# Fitting a minibinder to an Mrr-like restriction protein

The binder covers one face of a helix near the target's N terminus and an adjoining patch of helices and loops. The target is a restriction system protein with an Mrr-like N-terminal domain, from the Parcubacteria group, and the 81-residue binder meets it with two helices.

Target sequence: MDNTNFEQKILERMSALEQRVDKLENGGSKTVNAHGVAKKLSIKEFIMTKKLDDDVKRTLAIAYFIEHMENTKPFNTEDLKKAFRLAKISLPLNINDKINMNIRVGRIMEAEEKKDSKKAWELTATGETFVENELNK

Starting binder: SRRERLQAEVDRLQREMDAMNPDLEARASSLEATLADMERRGAGVTGAEYRAFRRDLGELKRVMIQWMMKLARQQRVRRQI

Predicted starting complex, target first:
Amino acid sequence: MDNTNFEQKILERMSALEQRVDKLENGGSKTVNAHGVAKKLSIKEFIMTKKLDDDVKRTLAIAYFIEHMENTKPFNTEDLKKAFRLAKISLPLNINDKINMNIRVGRIMEAEEKKDSKKAWELTATGETFVENELNK
Amino acid sequence: SRRERLQAEVDRLQREMDAMNPDLEARASSLEATLADMERRGAGVTGAEYRAFRRDLGELKRVMIQWMMKLARQQRVRRQI
Repeated sequence: MDNTNFEQKILERMSALEQRVDKLENGGSKTVNAHGVAKKLSIKEFIMTKKLDDDVKRTLAIAYFIEHMENTKPFNTEDLKKAFRLAKISLPLNINDKINMNIRVGRIMEAEEKKDSKKAWELTATGETFVENELNK
Repeated sequence: SRRERLQAEVDRLQREMDAMNPDLEARASSLEATLADMERRGAGVTGAEYRAFRRDLGELKRVMIQWMMKLARQQRVRRQI
């Protein structure tokens, strides 16, 4: 079975399990449509697996998720703000400062092209590796 | 060569993912069996059983996220070849 088929199979089974246990425990009032469409893992579920003790790390992890799990590359400030809201995480007072801190340590870099006429960014290989290897619980 | 190193990295990531597949399958199958039993008992299912089930489902999700990160890395390396 190729990787994409395996991914879809496991994600569909996980979604079905959650719907069934919700139905059993709560009397079925929150059932999602049972047409079997595989759901992607949410940004909140991803963030909960990460050890994020400051806004610089939270910004980096959120950027990783939207870039690699949602294929939002490059990303701008609005992409990050939307992602923070979906994750139910308080937006940093100065998100540009958190982006700049990540640039300073070489984990984010400015993209070659603007997005929606604004500065845009992407993760460096260093930033990707940091999220994948160093930020896990 | 660079191409050989990149292909070796793709192959290594594939081996790591392949090693995780049986665990992901086993976890999903165990939860499905447990849930089927809980569904048969209905009102007899305890709060502790619901908490244990949701804990184990959370563990499956965490392993799946690790697997998906390996897939993302593999796809990035493949594009460089």

All structures and effects on binding here come from computation, not experiment. Each mutant is compared with the reference, the best design so far, which is initially the starting binder. Numbered positions always belong to the binder.

## Along the target's N-terminal helix

The first mutant combines L to F at position 31, E to L at 39 and L to K at 57, and scores far below the reference. The original leucines both rest on target L17, while the glutamate pairs with target R20. Crowding that hydrophobic patch, adding a charge to it or losing the salt bridge could each hurt, but the mutant cannot be placed reliably enough to tell.

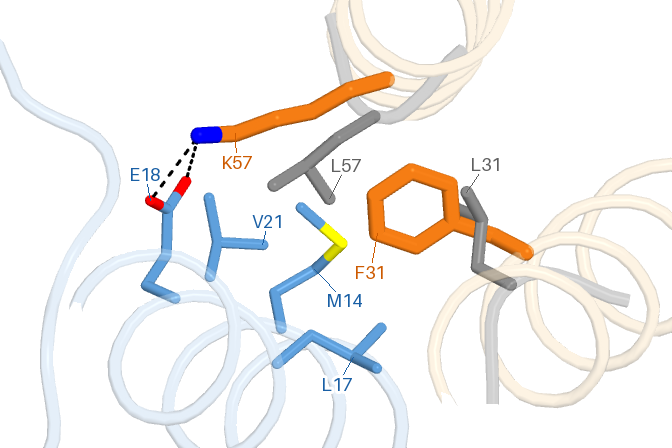
L to K at 57 and L to F at 31 near target M14, L17, E18 and V21, with old side chains gray, new ones orange and target residues blue. Here and below, any dashes link polar atoms that lie close in one sampled model; the text follows the consensus of the predictions, so the two can differ.

With L to I at position 35, Y to I at 50 and L to K at 71, the design scores about level with the reference. Position 35 shifts from target L17 toward L24, position 50 lets go of L24, and the lysine gains a salt bridge to target E7. The hydrophobic contacts seem mostly redistributed.

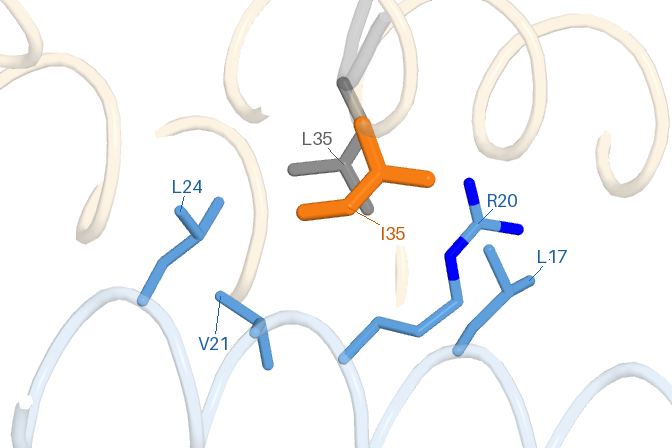
L to I at 35 beside target L17, R20, V21 and L24.

Substituting A to G at position 28, L to N at 60 and K to A at 61 makes little difference to the score. Positions 60 and 61 largely withdraw from target M14, and the lysine's salt bridges to target E18 and E45 disappear. Small gains elsewhere do not clearly explain why these losses are tolerated.

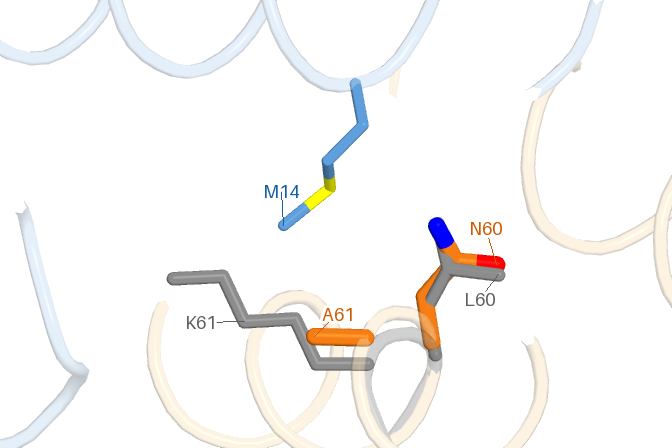
K to A at 61 and L to N at 60 near target M14, with the old binder overlaid on the new pose.

Q to I at position 14 with N to I at 21 also scores on a par with the reference. Position 14 loses its hydrogen bond to target N3, while isoleucine at 21 lies against target F6 as asparagine does. Bonds to N3, near the chain's end, may be worth little.

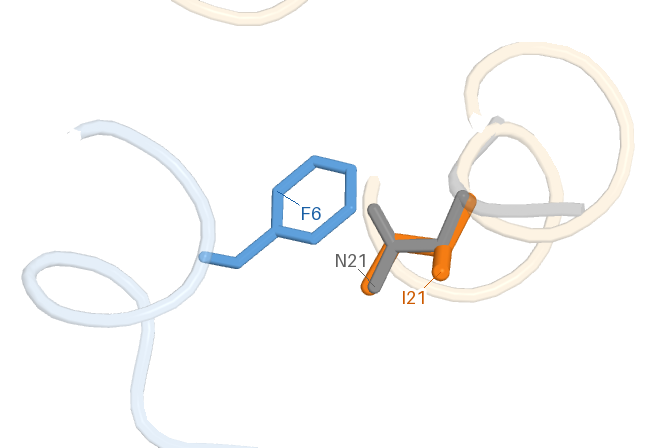
N to I at 21 beside target F6.

The next mutant, E to D at position 25, L to F at 71 and Q to L at 74, roughly ties. The shorter acid leaves target F6 but pairs with both K9 and R13. Phenylalanine spreads across target N3, T4 and E7, while position 74 gives up its hydrogen bond to N3. Gains and losses may cancel.

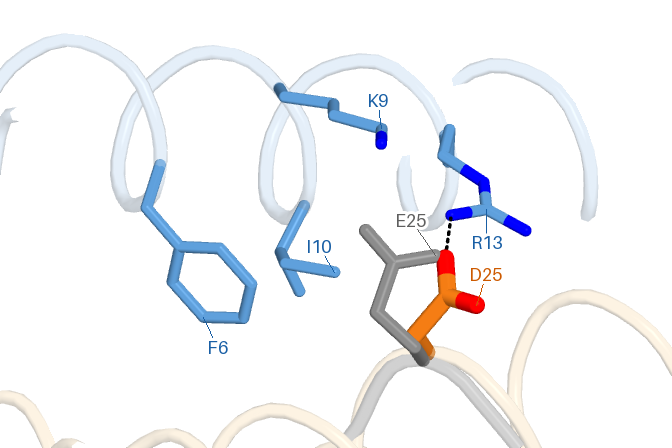
E to D at 25 among target F6, K9, I10 and R13.

A to G at position 26, A to V at 33 and E to D at 49 leave the score essentially unchanged. None of these positions touches the target consistently, before or after, which probably explains the result.

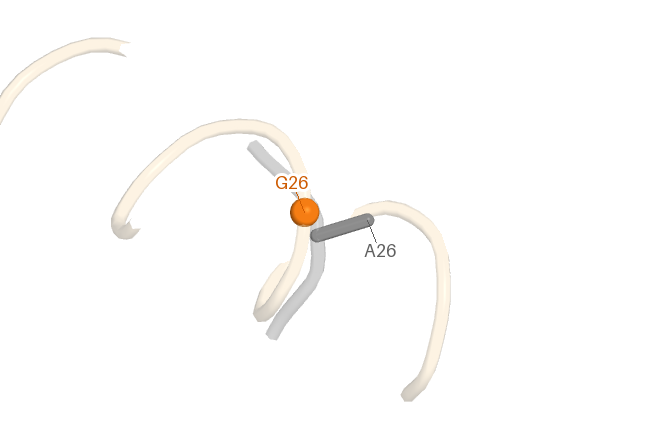
A to G at 26, with no target residue near enough to draw.

A mutant carrying E to Y at position 39, L to I at 60 and Q to R at 74 scores about the same as the reference. Tyrosine replaces the salt bridge to target R20 with packing and a hydrogen bond to its backbone, an apparently even trade. Isoleucine keeps contact with target M14, and arginine only grazes N3.

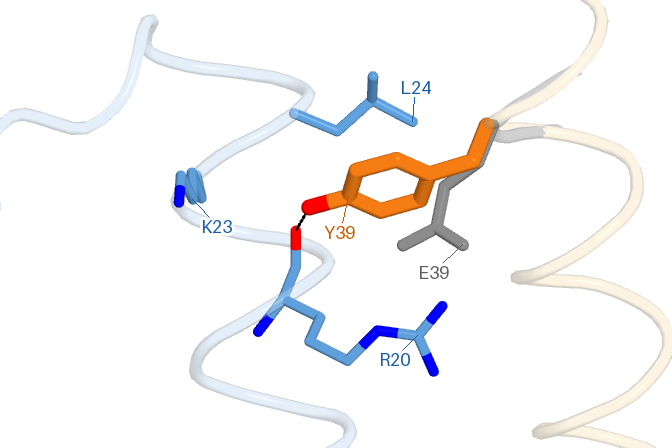
E to Y at 39 beside target R20, K23 and L24.

S to W at position 29 and Q to M at 74 bring no clear change in score. Hydrogen bonds to target R13 and N3 are lost, and the larger side chains hardly engage either residue. Neither bond appears essential.

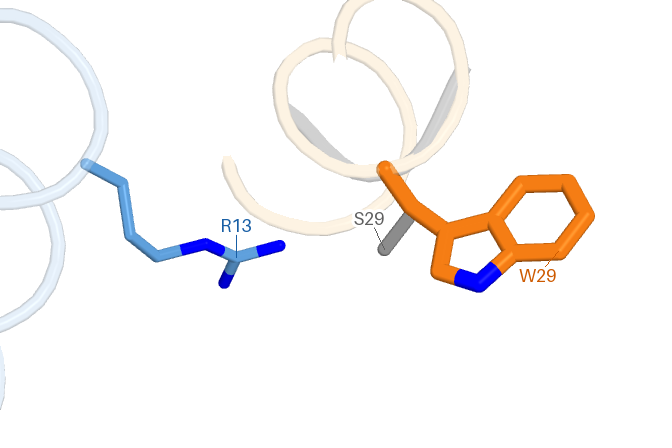
S to W at 29 near target R13.

Together, L to Y at position 24, A to E at 28 and E to H at 39 score below the reference. Position 24 moves from target F6 to I10, and histidine loses the salt bridge to target R20. The new glutamate pairs with target R13, but binder S29 and E32 lose their bonds to it, so the added charge may merely displace existing partners.

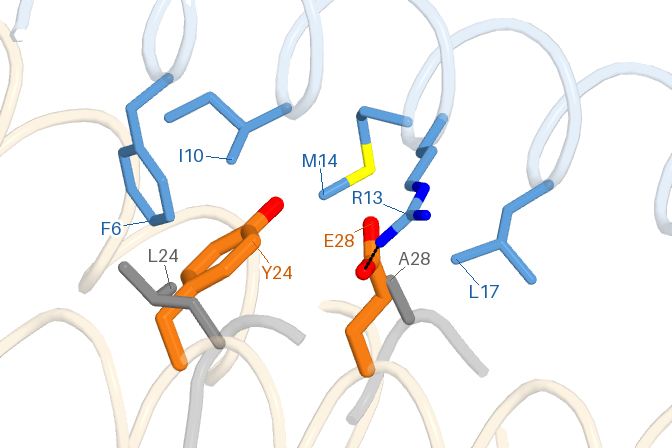
L to Y at 24 and A to E at 28 near target F6, I10, R13 and L17.

S to Y at position 29, M to I at 64 and W to T at 67 score close to the reference. Tyrosine drops the hydrogen bond to target R13. Methionine's reach across target E7, I10, L11 and M14 shrinks to I10, and threonine keeps E7 but not N3 or F6. The contacts do not explain why this costs so little.

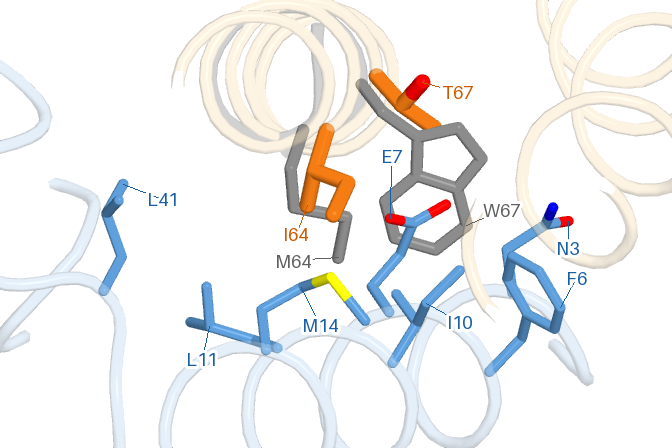
M to I at 64 and W to T at 67 facing target F6, E7, I10, L11 and M14.

## The second binder helix, from target V21 to H68

M to E at position 69 with A to I at 72 scores above the reference. Glutamate exchanges methionine's packing on target K50, Y64 and E132 for a salt bridge to K50. Isoleucine settles against target Y64 and H68, rings that alanine scarcely reaches. Charge pairing and better filling are both plausible contributors, and this mutant becomes the reference.

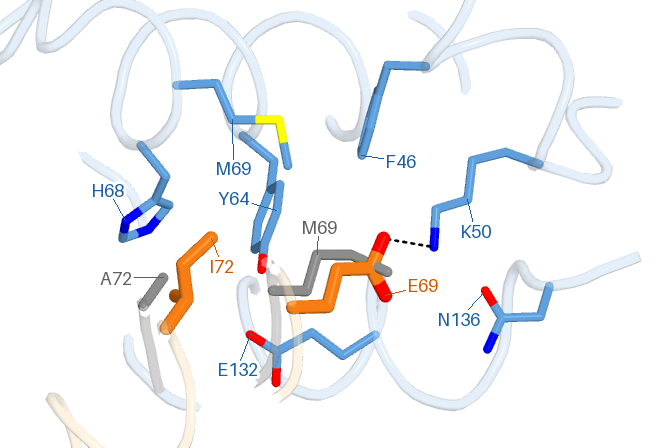
M to E at 69 and A to I at 72 near target K50, Y64, H68 and E132.

On that background, R to Y at position 54 and I to A at 72 score below the reference. Tyrosine stays on target V21 but trades salt bridges to target D22 and E25 for a hydrogen bond to E25. Alanine pulls back from target Y64 and H68. Either loss could be responsible.

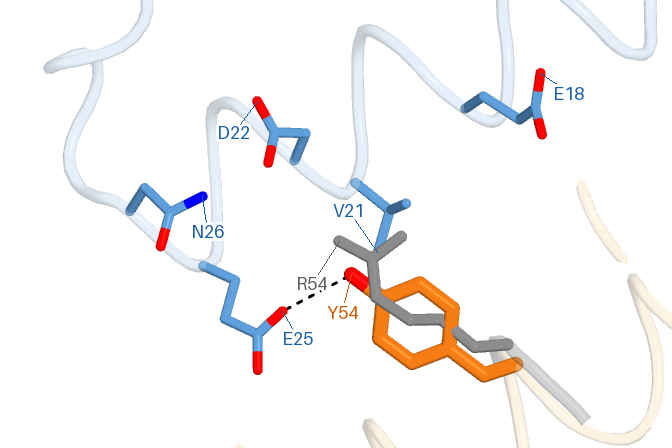
R to Y at 54 near target V21, D22 and E25.

F to L at position 53, R to Y at 54 and Q to R at 75 score above the reference. Leucine keeps phenylalanine's contact with target V21, tyrosine lies across target V21 and E25 and hydrogen bonds to E25, and arginine just brushes target T4 and E7. The smaller neighbor may help tyrosine settle. All three substitutions enter the reference, and since tyrosine is acceptable here, suspicion for the previous drop shifts toward alanine at 72.

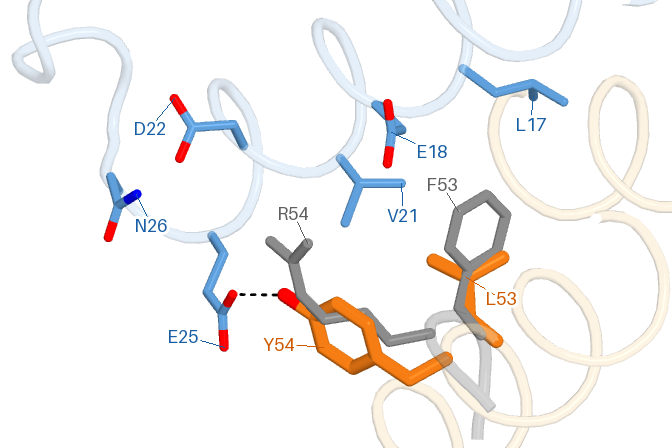
R to Y at 54 and F to L at 53 near target L17, V21, D22 and E25.

The mutant with N to Q at position 21, Y to F at 50 and E to M at 69 scores far below this new reference. Position 21 keeps its contact with target F6, and position 50 stays on target L24 and E25. Methionine packs against target K50 and Y64 but cannot form the salt bridge, making charge loss the likeliest cause.

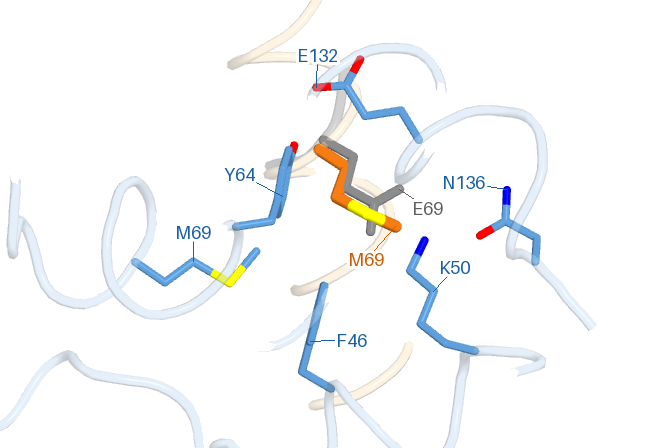
E to M at 69 among target F46, K50, Y64 and E132.

L to Y at position 57 and I to H at 65 put the score below the reference. Tyrosine, unlike the loosely engaged leucine, contacts target M14, L17 and E18 and adds hydrogen bonds, but binder K61 loses its salt bridge to E18. Histidine leaves target L41, E45 and F46 for target S42 and F65. A polar ring may suit this largely hydrophobic spot poorly.

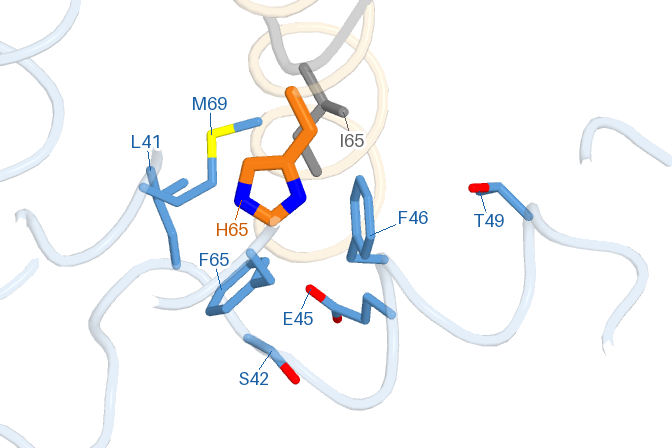
I to H at 65 among target L41, S42, E45, F46 and F65.

E to N at position 69 with L to Y at 71 also scores below the reference. Tyrosine extends from target N3 to T4 and E7, hydrogen bonding to T4. The short, neutral asparagine sits only loosely near target K50 and its neighbors. As with methionine, the drop coincides with loss of the salt bridge.

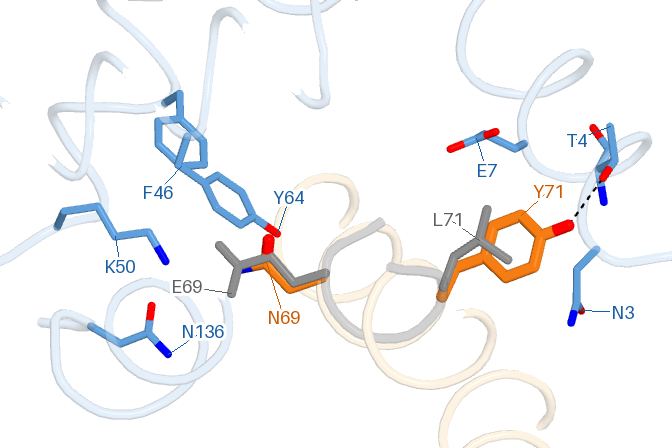
E to N at 69 and L to Y at 71 near target N3, T4, E7, K50 and Y64.

## Both ends of the interface

Y to F at position 54, L to I at 57 and R to L at 76 score far below the reference. Phenylalanine keeps target V21 but loses E25, having no hydroxyl to offer, and position 57 remains loosely engaged. Leucine touches target H68 and E128 but forfeits arginine's salt bridges to E128 and E132. Leaving these acids without their partners probably explains the fall.

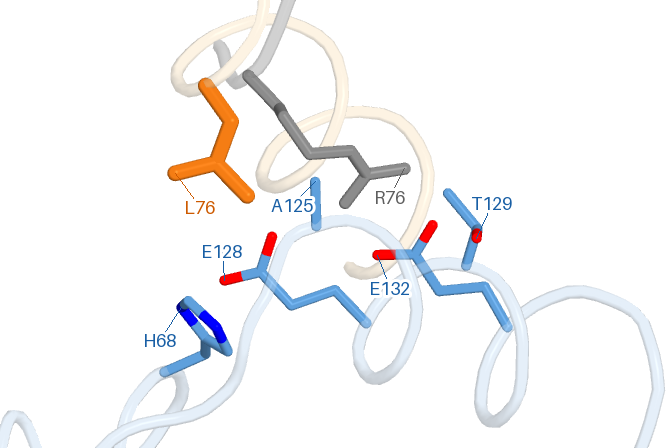
R to L at 76 near target H68, A125, E128 and E132.

Combining N to M at position 21, L to I at 35 and I to A at 72 gives a score far below the reference. Position 21 still meets target F6, and position 35 still covers target L17, R20 and V21. Alanine retains target H68 but loses Y64. Isoleucine at 35 was tolerated earlier, whereas both returns to alanine at 72 accompany a drop, again implicating that position.

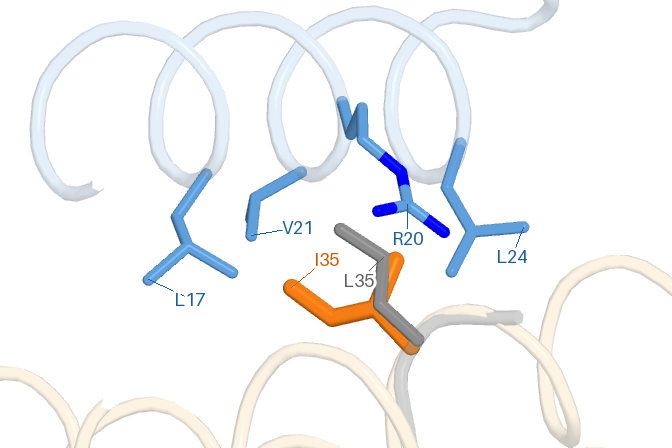
L to I at 35 against target L17, R20, V21 and L24.

E to Q at position 39 and L to V at 71 score about level with the reference. Glutamine leaves target L24 and holds R20 through a hydrogen bond instead of a salt bridge, while valine nearly loses target N3. A neutral partner seems sufficient for R20.

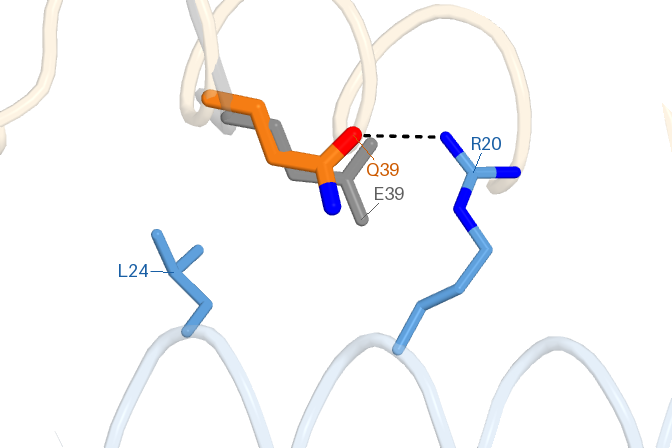
E to Q at 39 beside target R20 and L24.

## The whole binding surface

The best design carries F to L at position 53, R to Y at 54, M to E at 69, A to I at 72 and Q to R at 75. It scores far above the starting binder, and its interface is predicted with confidence.

Final binder: SRRERLQAEVDRLQREMDAMNPDLEARASSLEATLADMERRGAGVTGAEYRALYRDLGELKRVMIQWMEKLIRQRRVRRQI

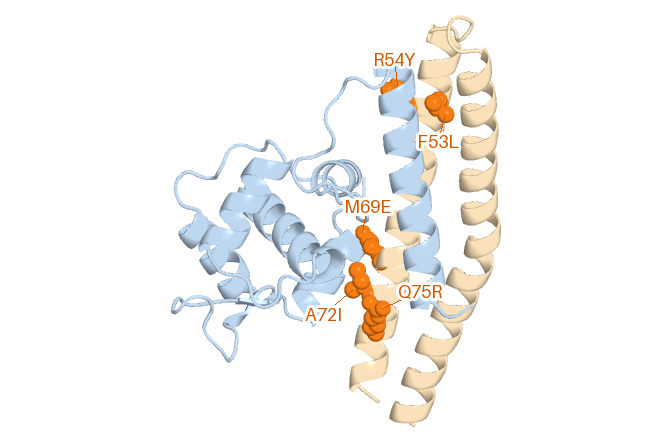
The final complex, with the target pale blue, the binder pale orange and side chains that differ from the start as orange spheres.

The predictions favor an acid at position 69 for target K50, a bulky hydrophobic side chain at 72 against target Y64 and H68, and arginine at 76 for target E128 and E132. They also favor leucine at 53 beside tyrosine at 54, covering target V21 and hydrogen bonding to target E25. Because substitutions always come in groups, each preference is an inference.

Hydrophobic packing supports these contacts, with aliphatic residues at 31 and 35 on target L17 and isoleucine at 65 on target L41 and F46. Positions 14, 29, 71 and 74 appear permissive, and 39 accepts glutamine or tyrosine as a partner for target R20.

The predictions argue against neutralizing 69 or 76, shrinking 72, putting histidine at 65, or combining bulk and charge around target L17. New polar contacts also look unhelpful when they take a target residue away from an existing partner.